How can a small protein fit a surface where exposed aromatic rings lie among polar loops and charged side chains? Covering the rings frees water, but any polar group buried along with them needs a new partner. Such is the site on the TrpG subunit (anthranilate synthase component II) from Campylobacterales, met here by two helices of a 90-residue minibinder. All structures and verdicts below come from computation, not from measurement.

Target sequence: MILMIDNYDSFVFNIYQYILLSTNEEVKCVRNDEISVDEIKKLNPSKIILSPGPKHPKDSGVCLEILECAKNGELKMPILGVCLGHQAIALSFGASIKRLKSPKHGKTSQIKLIAPSAVLADMPGVFEVMRYHSLYVDDLPDELVASAYSMDDNIIMALEHKDLKIYGIQFHPESFFTPYGRKIIENFVNLKG

Starting binder: GKQELLRILRQFLKFAKEETAAHEKYILNDFKDTEKAYKKELDDGGTLEDYERDVKDLKKGEATFKKNFLDFKILTEQAILEAIRQTEAQ

This is the structural model for those sequences.
């Protein structure tokens, strides 16, 4: 089964629907304060998705505990973080969380792929994405690799861990203004664990 | 099964109706905080021209946000209701 942690995002259903369209596996969606890491270990999901949300990644509930378990090998399945979840990944590995001078709430950017990425496989080198954030990730530690940047304000838009199956995207694949968004979710859901 | 999926879909619908106002308010406060930061830059020696341009652009962004957030809310609620209808018909 695939587990999505809901960070109280108003539009999380659109991600849930893309997951259902991409696999025959059962999909469970649970809020970030309604499940423990011990319960997640018992469920033993094949993949974990950390949803968008409105708050700072330090306030992402169980997401930071999940990521700590992934860091120490207690959870080995692939993990995708979207928007807030992307920021939680970066924060958990010691990257900086900074505030944009001009917030991007309901705005699109073109992003450029600069390194191979499993979740962005078969994408054009440049494509349009929807952004809904005022915080961004900077100062990546050596174990995280940026795989895409926004072309207008040079913000990290995608990252992954060099060794662990942990992936982040800052943009919103579930938006109709992100035309390849369903393919990105499909790429993640169908990764071999 | 069918009844568990209906429970999940109804939870999504309930959340979409109850939490979107709080989510929208959080983002609108972010726009207000950004305007305060622009005012501080002006007070710290920035130009009135830069401040006025930045505030104008911020207000355009806020208007775009309000429209896009409303559109997403409507589309998301419609998608959940359709999924419920399809599941009930199984």
């Amino acid at each position: 089964m695939i587990l999505m942690i809901d960070n109280y995002d108003s539009f999380v259903f659109n991600i849930y629907q893309y997951i259902l369209l991409s696999t025959n596996e059962e999909v469970k969606c649970v809020r970030n304060d309604e499940i423990s890491v011990d319960e997640i270990k018992k469920l033993n999901p094949s993949k974990i998705i950390l949803s968008p949300g409105p708050k700072h990644p330090k306030d992402s509930g169980v997401c930071l505990e999940i990521l700590e378990c992934a860091k120490n090998g207690e959870l080995k399945m692939p993990i995708l973080g979207v928007c807030l979840g992307h920021q939680a990944i970066a924060l958990s590995f010691g990257a900086s969380i900074k505030r944009l001078k001009s917030p991007k709430h309901g705005k699109t950017s073109q992003i450029k792929l600069i390194a191979p990425s499993a979740v962005l496989a078969d994408m054009p080198g440049v494509f349009e994405v929807m952004r809904y954030h005022s915080l961004y990730v900077d100062d990546l530690p050596d174990e995280l690799v940026a795989s895409a940047y926004s072309m207008d304000d040079n913000i990290i838009m995608a990252l992954e861990h060099k060794d662990l199956k942990i992936y982040g995207i800052q943009f919103h694949p579930e938006s109709f203004f992100t035309p390849y968004g369903r393919k990105i979710i499909e790429n993640f859901v169908n990764l071999k664990g | 099964g069918k009844q568990e999926l209906l429970r999940i879909l109804r939870q999504f619908l309930k959340f979409a109706k109850e939490e979107t106002a709080a989510h929208e308010k959080y983002i609108l406060n972010d726009f207000k905080d950004t305007e305060k930061a622009y005012k501080k830059e002006l007070d710290d020696g920035g130009t009135l021209e830069d401040y006025e341009r930045d505030v104008k652009d911020l207000k355009k962004g806020e208007a775009t946000f309000k429209k896009n957030f409303l559109d997403f809310k409507i589309l998301t609620e419609q998608a959940i209701l359709e999924a419920i209808r399809q599941t009930e018909a199984q």

Each variant is made from, and compared with, the template, meaning the best design so far. Swaps are always in the binder.

T34 hydrogen-bonds to target R99 and rests on P103, while F65 lies against target H105 and Y132. Does the T34→I/F65→Y variant lose affinity? Yes, a loss is predicted. Both new residues keep the packing, but isoleucine has no hydroxyl for R99. That missing bond may be the cost, though neither swap is tested alone.

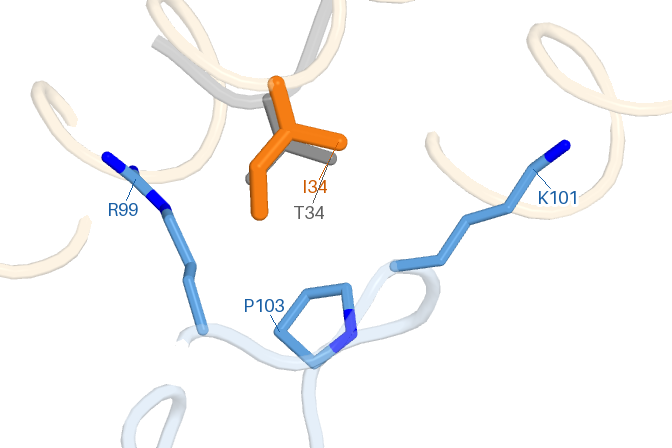
T34→I beside target R99, K101 and P103, with the old side chain gray, the new one orange and the target blue. Dashes in these pictures mark polar contacts in a single prediction; the text counts only contacts that most of the models share.

E41 forms a salt bridge with target K101, and F69 covers target F11. Should E41→M/F69→V go into affinity maturation? No; it is predicted to undermine binding badly. M41 finds no steady partner, V69 hardly reaches F11, and binder H23 loses its hydrogen bond to target S10. Losing the charge pair, the ring contact or both could be responsible.

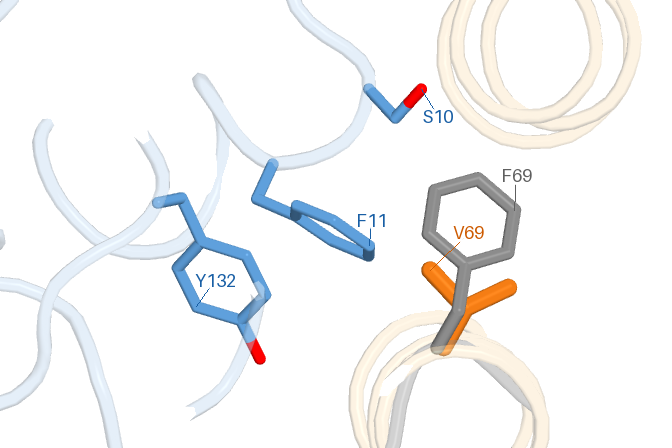
F69→V with target S10, F11 and Y132.

Y26 lies along target P54 and K55, hydrogen-bonding to the P54 backbone, and A79 meets target F13. Is Y26→A/A79→Y likely to make the binder stickier? No, it is modelled as less sticky. A26 only grazes P54, and Y79 leans on target F176 instead of F13. The new contact probably cannot repay those surrendered.

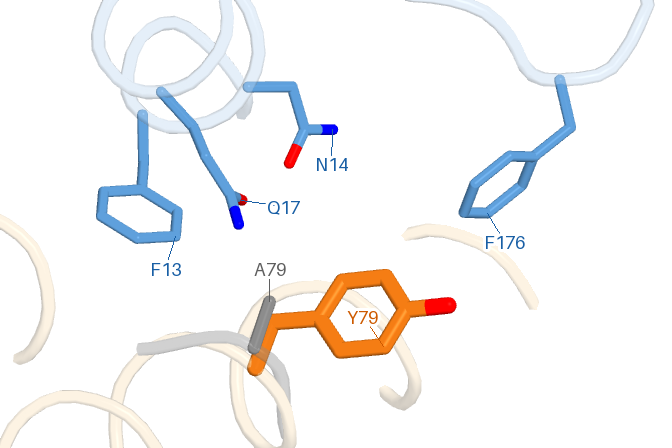
A79→Y among target F13, N14, Q17 and F176.

L5 brushes target Y16, while F72 nestles against target F11, S175 and F176. Any binding penalty from L5→I/F72→Y? None is predicted, and no bonus either. I5 remains peripheral and Y72 keeps only F11, which suggests that the phenylalanine's other contacts contribute little.

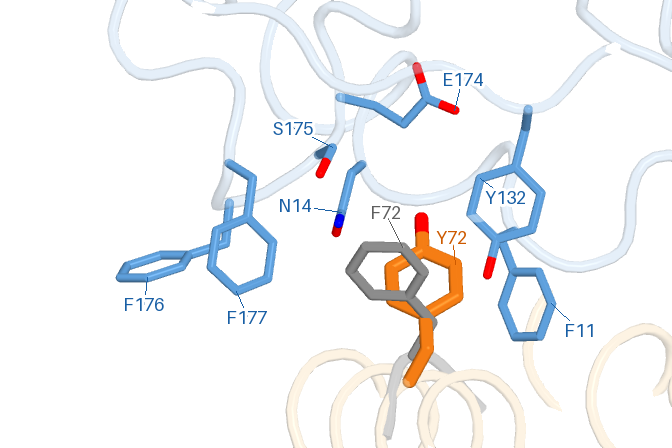
F72→Y near target F11, S175 and F176.

F31 sits on target P103 and H105, and D54 just reaches target K101. Does F31→N/D54→K bind less well than the template? Yes, far less well in the prediction. N31 makes scant contact and K54 has no steady partner. Lost packing may matter, as may a positive charge placed near the target's lysine; the pairing leaves the blame unsettled.

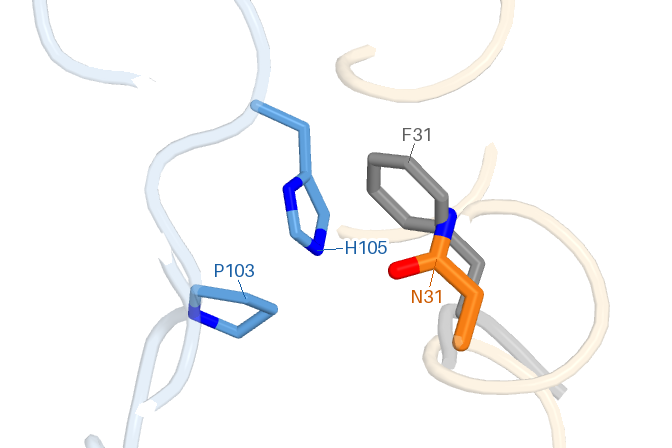
F31→N facing target P103 and H105.

A79 sets its methyl group against target F13. Does A79→S lose affinity? No, predicted affinity is preserved, and the template stays. Serine only skims F13, so this small contact appears dispensable.

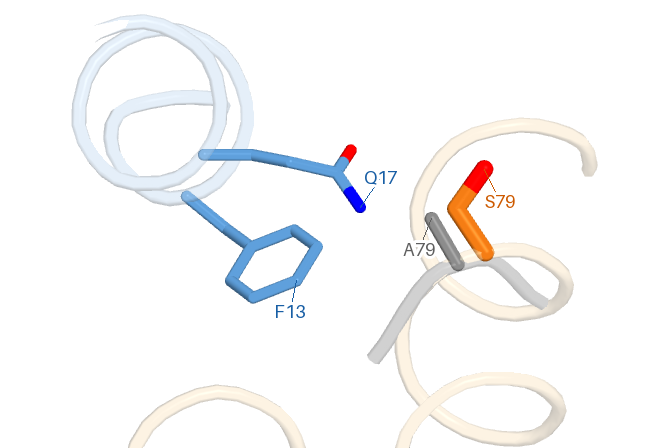
A79→S beside target F13 and Q17.

D30 holds target R99 through a salt bridge and a backbone hydrogen bond, and also hydrogen-bonds to target H105 and S134. Does D30→H belong in affinity maturation? No; it is expected to harm binding severely. The variant cannot be placed reliably on the target, so its contacts are unknown. A bulkier, mostly neutral ring presumably cannot stand in for the carboxylate in this network.

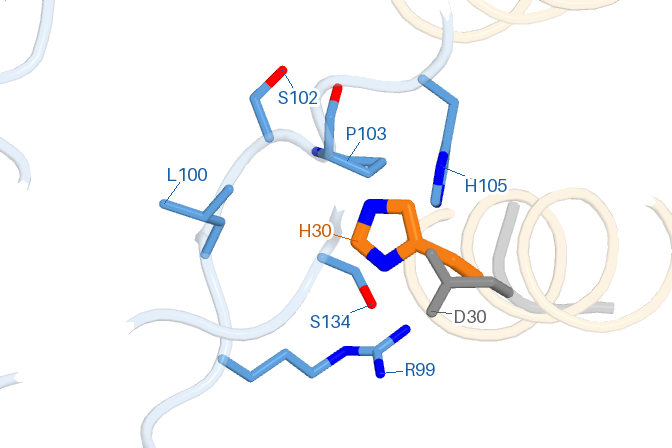
D30→H, laid onto the template's pose, with target R99, H105 and S134.

E19 has only a glancing contact with target S10. Is E19→L likely to make the binder stickier? No, computed binding is about unchanged. Leucine settles against target Y8, but that nonpolar contact alone seems to earn little.

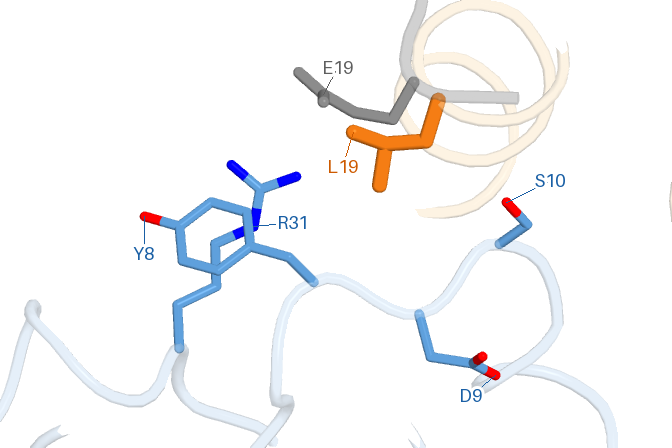
E19→L near target Y8, D9, S10 and R31.

E19 still brushes target S10, as K73 does target F11. Any binding penalty from E19→D/K73→F? None; a bonus is predicted, and both swaps enter the template. D19 rests on target Y8 and forms a salt bridge with R31, despite the like charge of target D6 nearby. F73 hardly engages F11, making the bridge the likelier explanation, although it is not isolated.

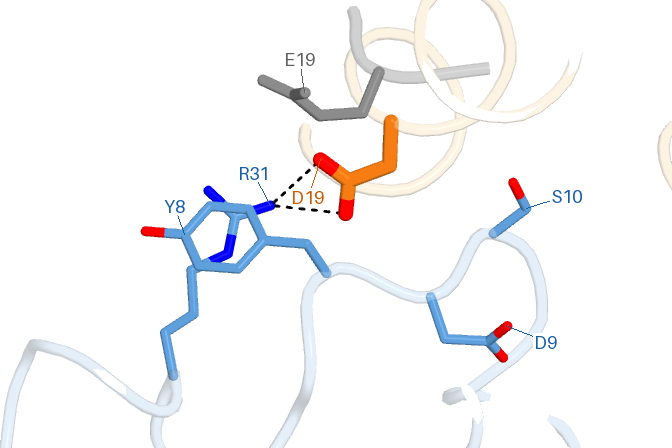
E19→D near target Y8, D9, S10 and R31.

I27 leans on target H105, beside D30 and its bonds to target R99, H105 and S134. Does I27→L/D30→G bind less well than the template? Yes, predicted binding is much weaker. L27 keeps its contact, but glycine abandons the polar network, and binder T34 also lets go of R99. As with histidine at this position, the missing carboxylate is the likely cause.

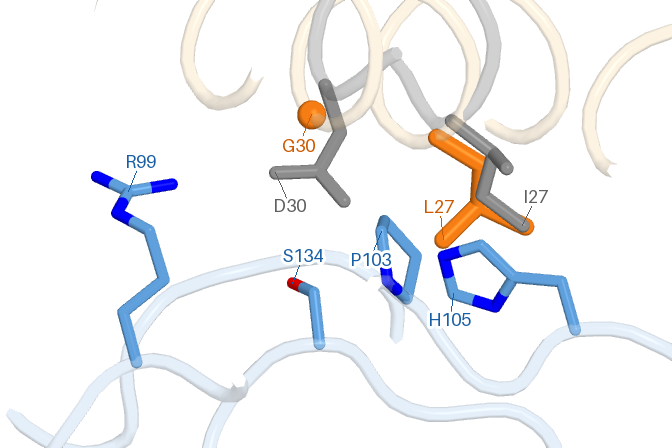
I27→L/D30→G with target R99, P103, H105 and S134.

L5 scarcely reaches target Y16, and F15 lies against target R31. Does L5→F/F15→N lose affinity? No, it gains predicted affinity and becomes the template. F5 spans target Y16 and L20, while N15 stays against R31 and adds a hydrogen bond. A larger ring plausibly suits the nonpolar patch and an amide oxygen the arginine; either or both may help.

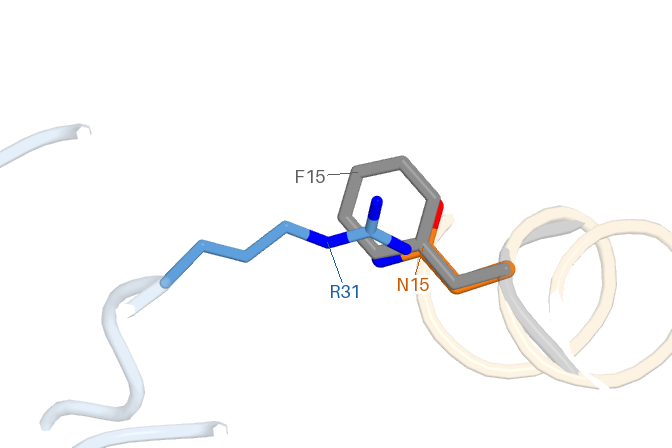
F15→N next to target R31.

L9 contacts target F13, and I27 contacts target H105. Should L9→R/I27→A go into affinity maturation? No; it weakens modelled binding. R9 trades F13 for a hydrogen bond to target Y16, and binder F5 loses its hold on Y16 and L20. A27 still meets H105. Arginine may be disturbing the nonpolar patch, though the smaller alanine could also cost something.

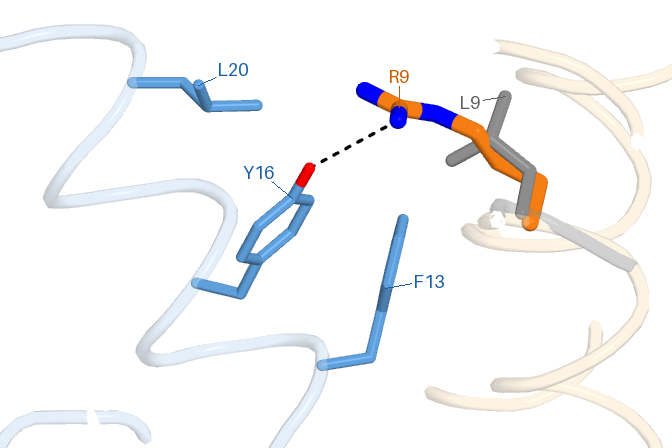
L9→R among target F13, Y16 and L20.

F31 covers target P103 and H105, while F72 now touches target F11, E174, S175 and F176. Is F31→Q/F72→H likely to make the binder stickier? No, little change is predicted, and the template stands. Q31 gives up most of its packing; H72 keeps F11 and S175 and hydrogen-bonds to target N14. Either a gain offsets a loss, or the F31 ring matters less than F31→N/D54→K might suggest.

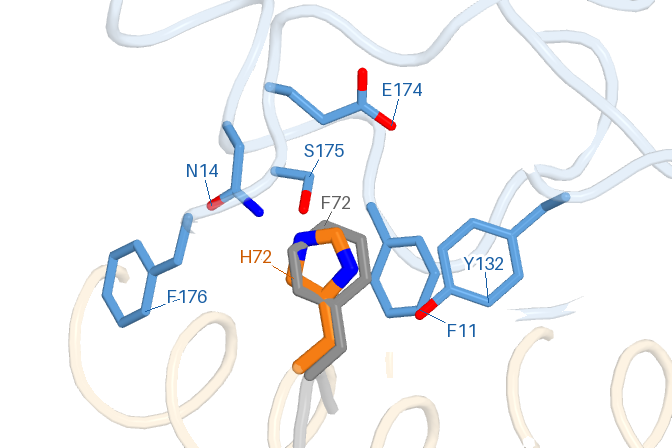
F72→H with target F11, N14, S175 and F176.

F12 is tucked among target V12, F13, Y16 and C29, and G61 lies just within reach of target K107. Any binding penalty from F12→E/G61→Y? Yes, a large one is predicted. E12 retains only F13, while Y61 lies along K107. Putting a charge into a hydrophobic cluster probably outweighs anything the tyrosine adds.

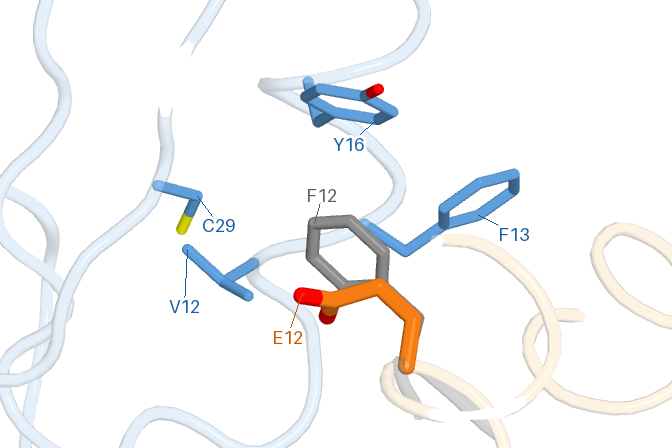
F12→E among target V12, F13, Y16 and C29.

F12 occupies that same cluster, and Y26 holds target P54 and K55 with its ring and a hydrogen bond to the backbone. Does F12→Y/Y26→L bind less well than the template? Yes, according to the prediction. Y12 preserves the packing, but L26 keeps only a nonpolar contact with P54, from which binder H23 slips away. The looser grip on this loop is a plausible cause, though burying the Y12 hydroxyl might also hurt.

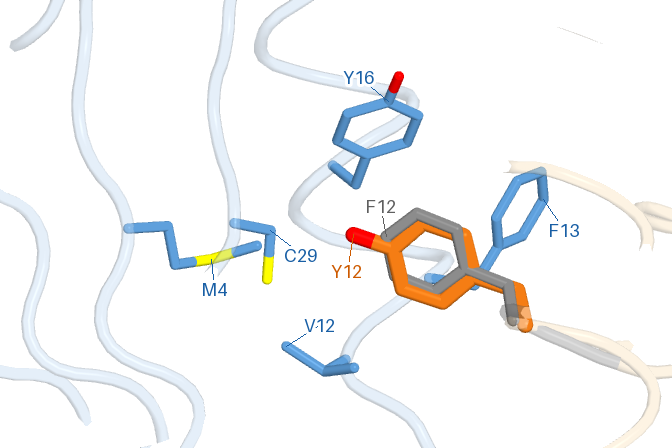
F12→Y among target M4, V12, F13, Y16 and C29.

F72 rests against target F11, E174, S175 and F176 without hydrogen bonds. Does F72→E lose affinity? No, it is predicted to gain affinity, and the swap is kept. E72 fits against target F11, Y132, S175 and F177, and hydrogen-bonds to Y132, S175 and the F176 backbone. The carboxylate apparently satisfies donors among these rings that phenylalanine cannot use.

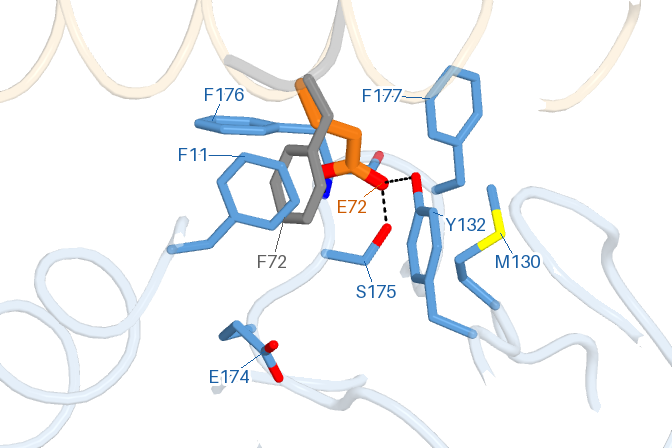
F72→E with target F11, Y132, S175, F176 and F177.

The best design carries L5→F/F15→N/E19→D/F72→E/K73→F and is predicted to bind far better than the start.

Its sequence: GKQEFLRILRQFLKNAKEDTAAHEKYILNDFKDTEKAYKKELDDGGTLEDYERDVKDLKKGEATFKKNFLDEFILTEQAILEAIRQTEAQ

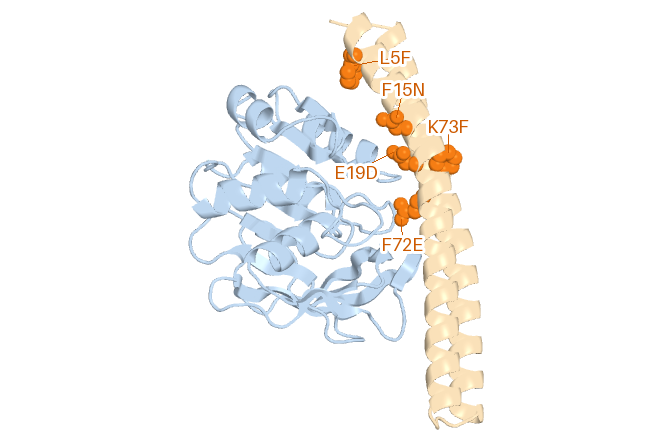
The whole final complex, target pale blue and binder pale orange, with side chains that differ from the start as orange spheres.

For this target, the predictions favor well-placed polar groups flanked by nonpolar packing. The clearest cases, each backed by a single swap, are binder D30, facing target R99, H105 and S134, and binder E72, facing target Y132, S175 and the F176 backbone.

Paired swaps give softer evidence. They favor hydrophobic F5, L9 and F12 along the target helix bearing F13 and Y16, and the acceptors N15 and D19 at target R31. They also support keeping Y26 on the target's P54 loop, T34 by target R99, E41 by target K101 and F69 on target F11.

The predictions argue against replacing D30, putting charges at binder positions 9 or 12, and trimming Y26 or F69. Nor do they reward every added nonpolar contact: even among aromatic rings, an available donor may be better served by a hydrogen-bonding partner.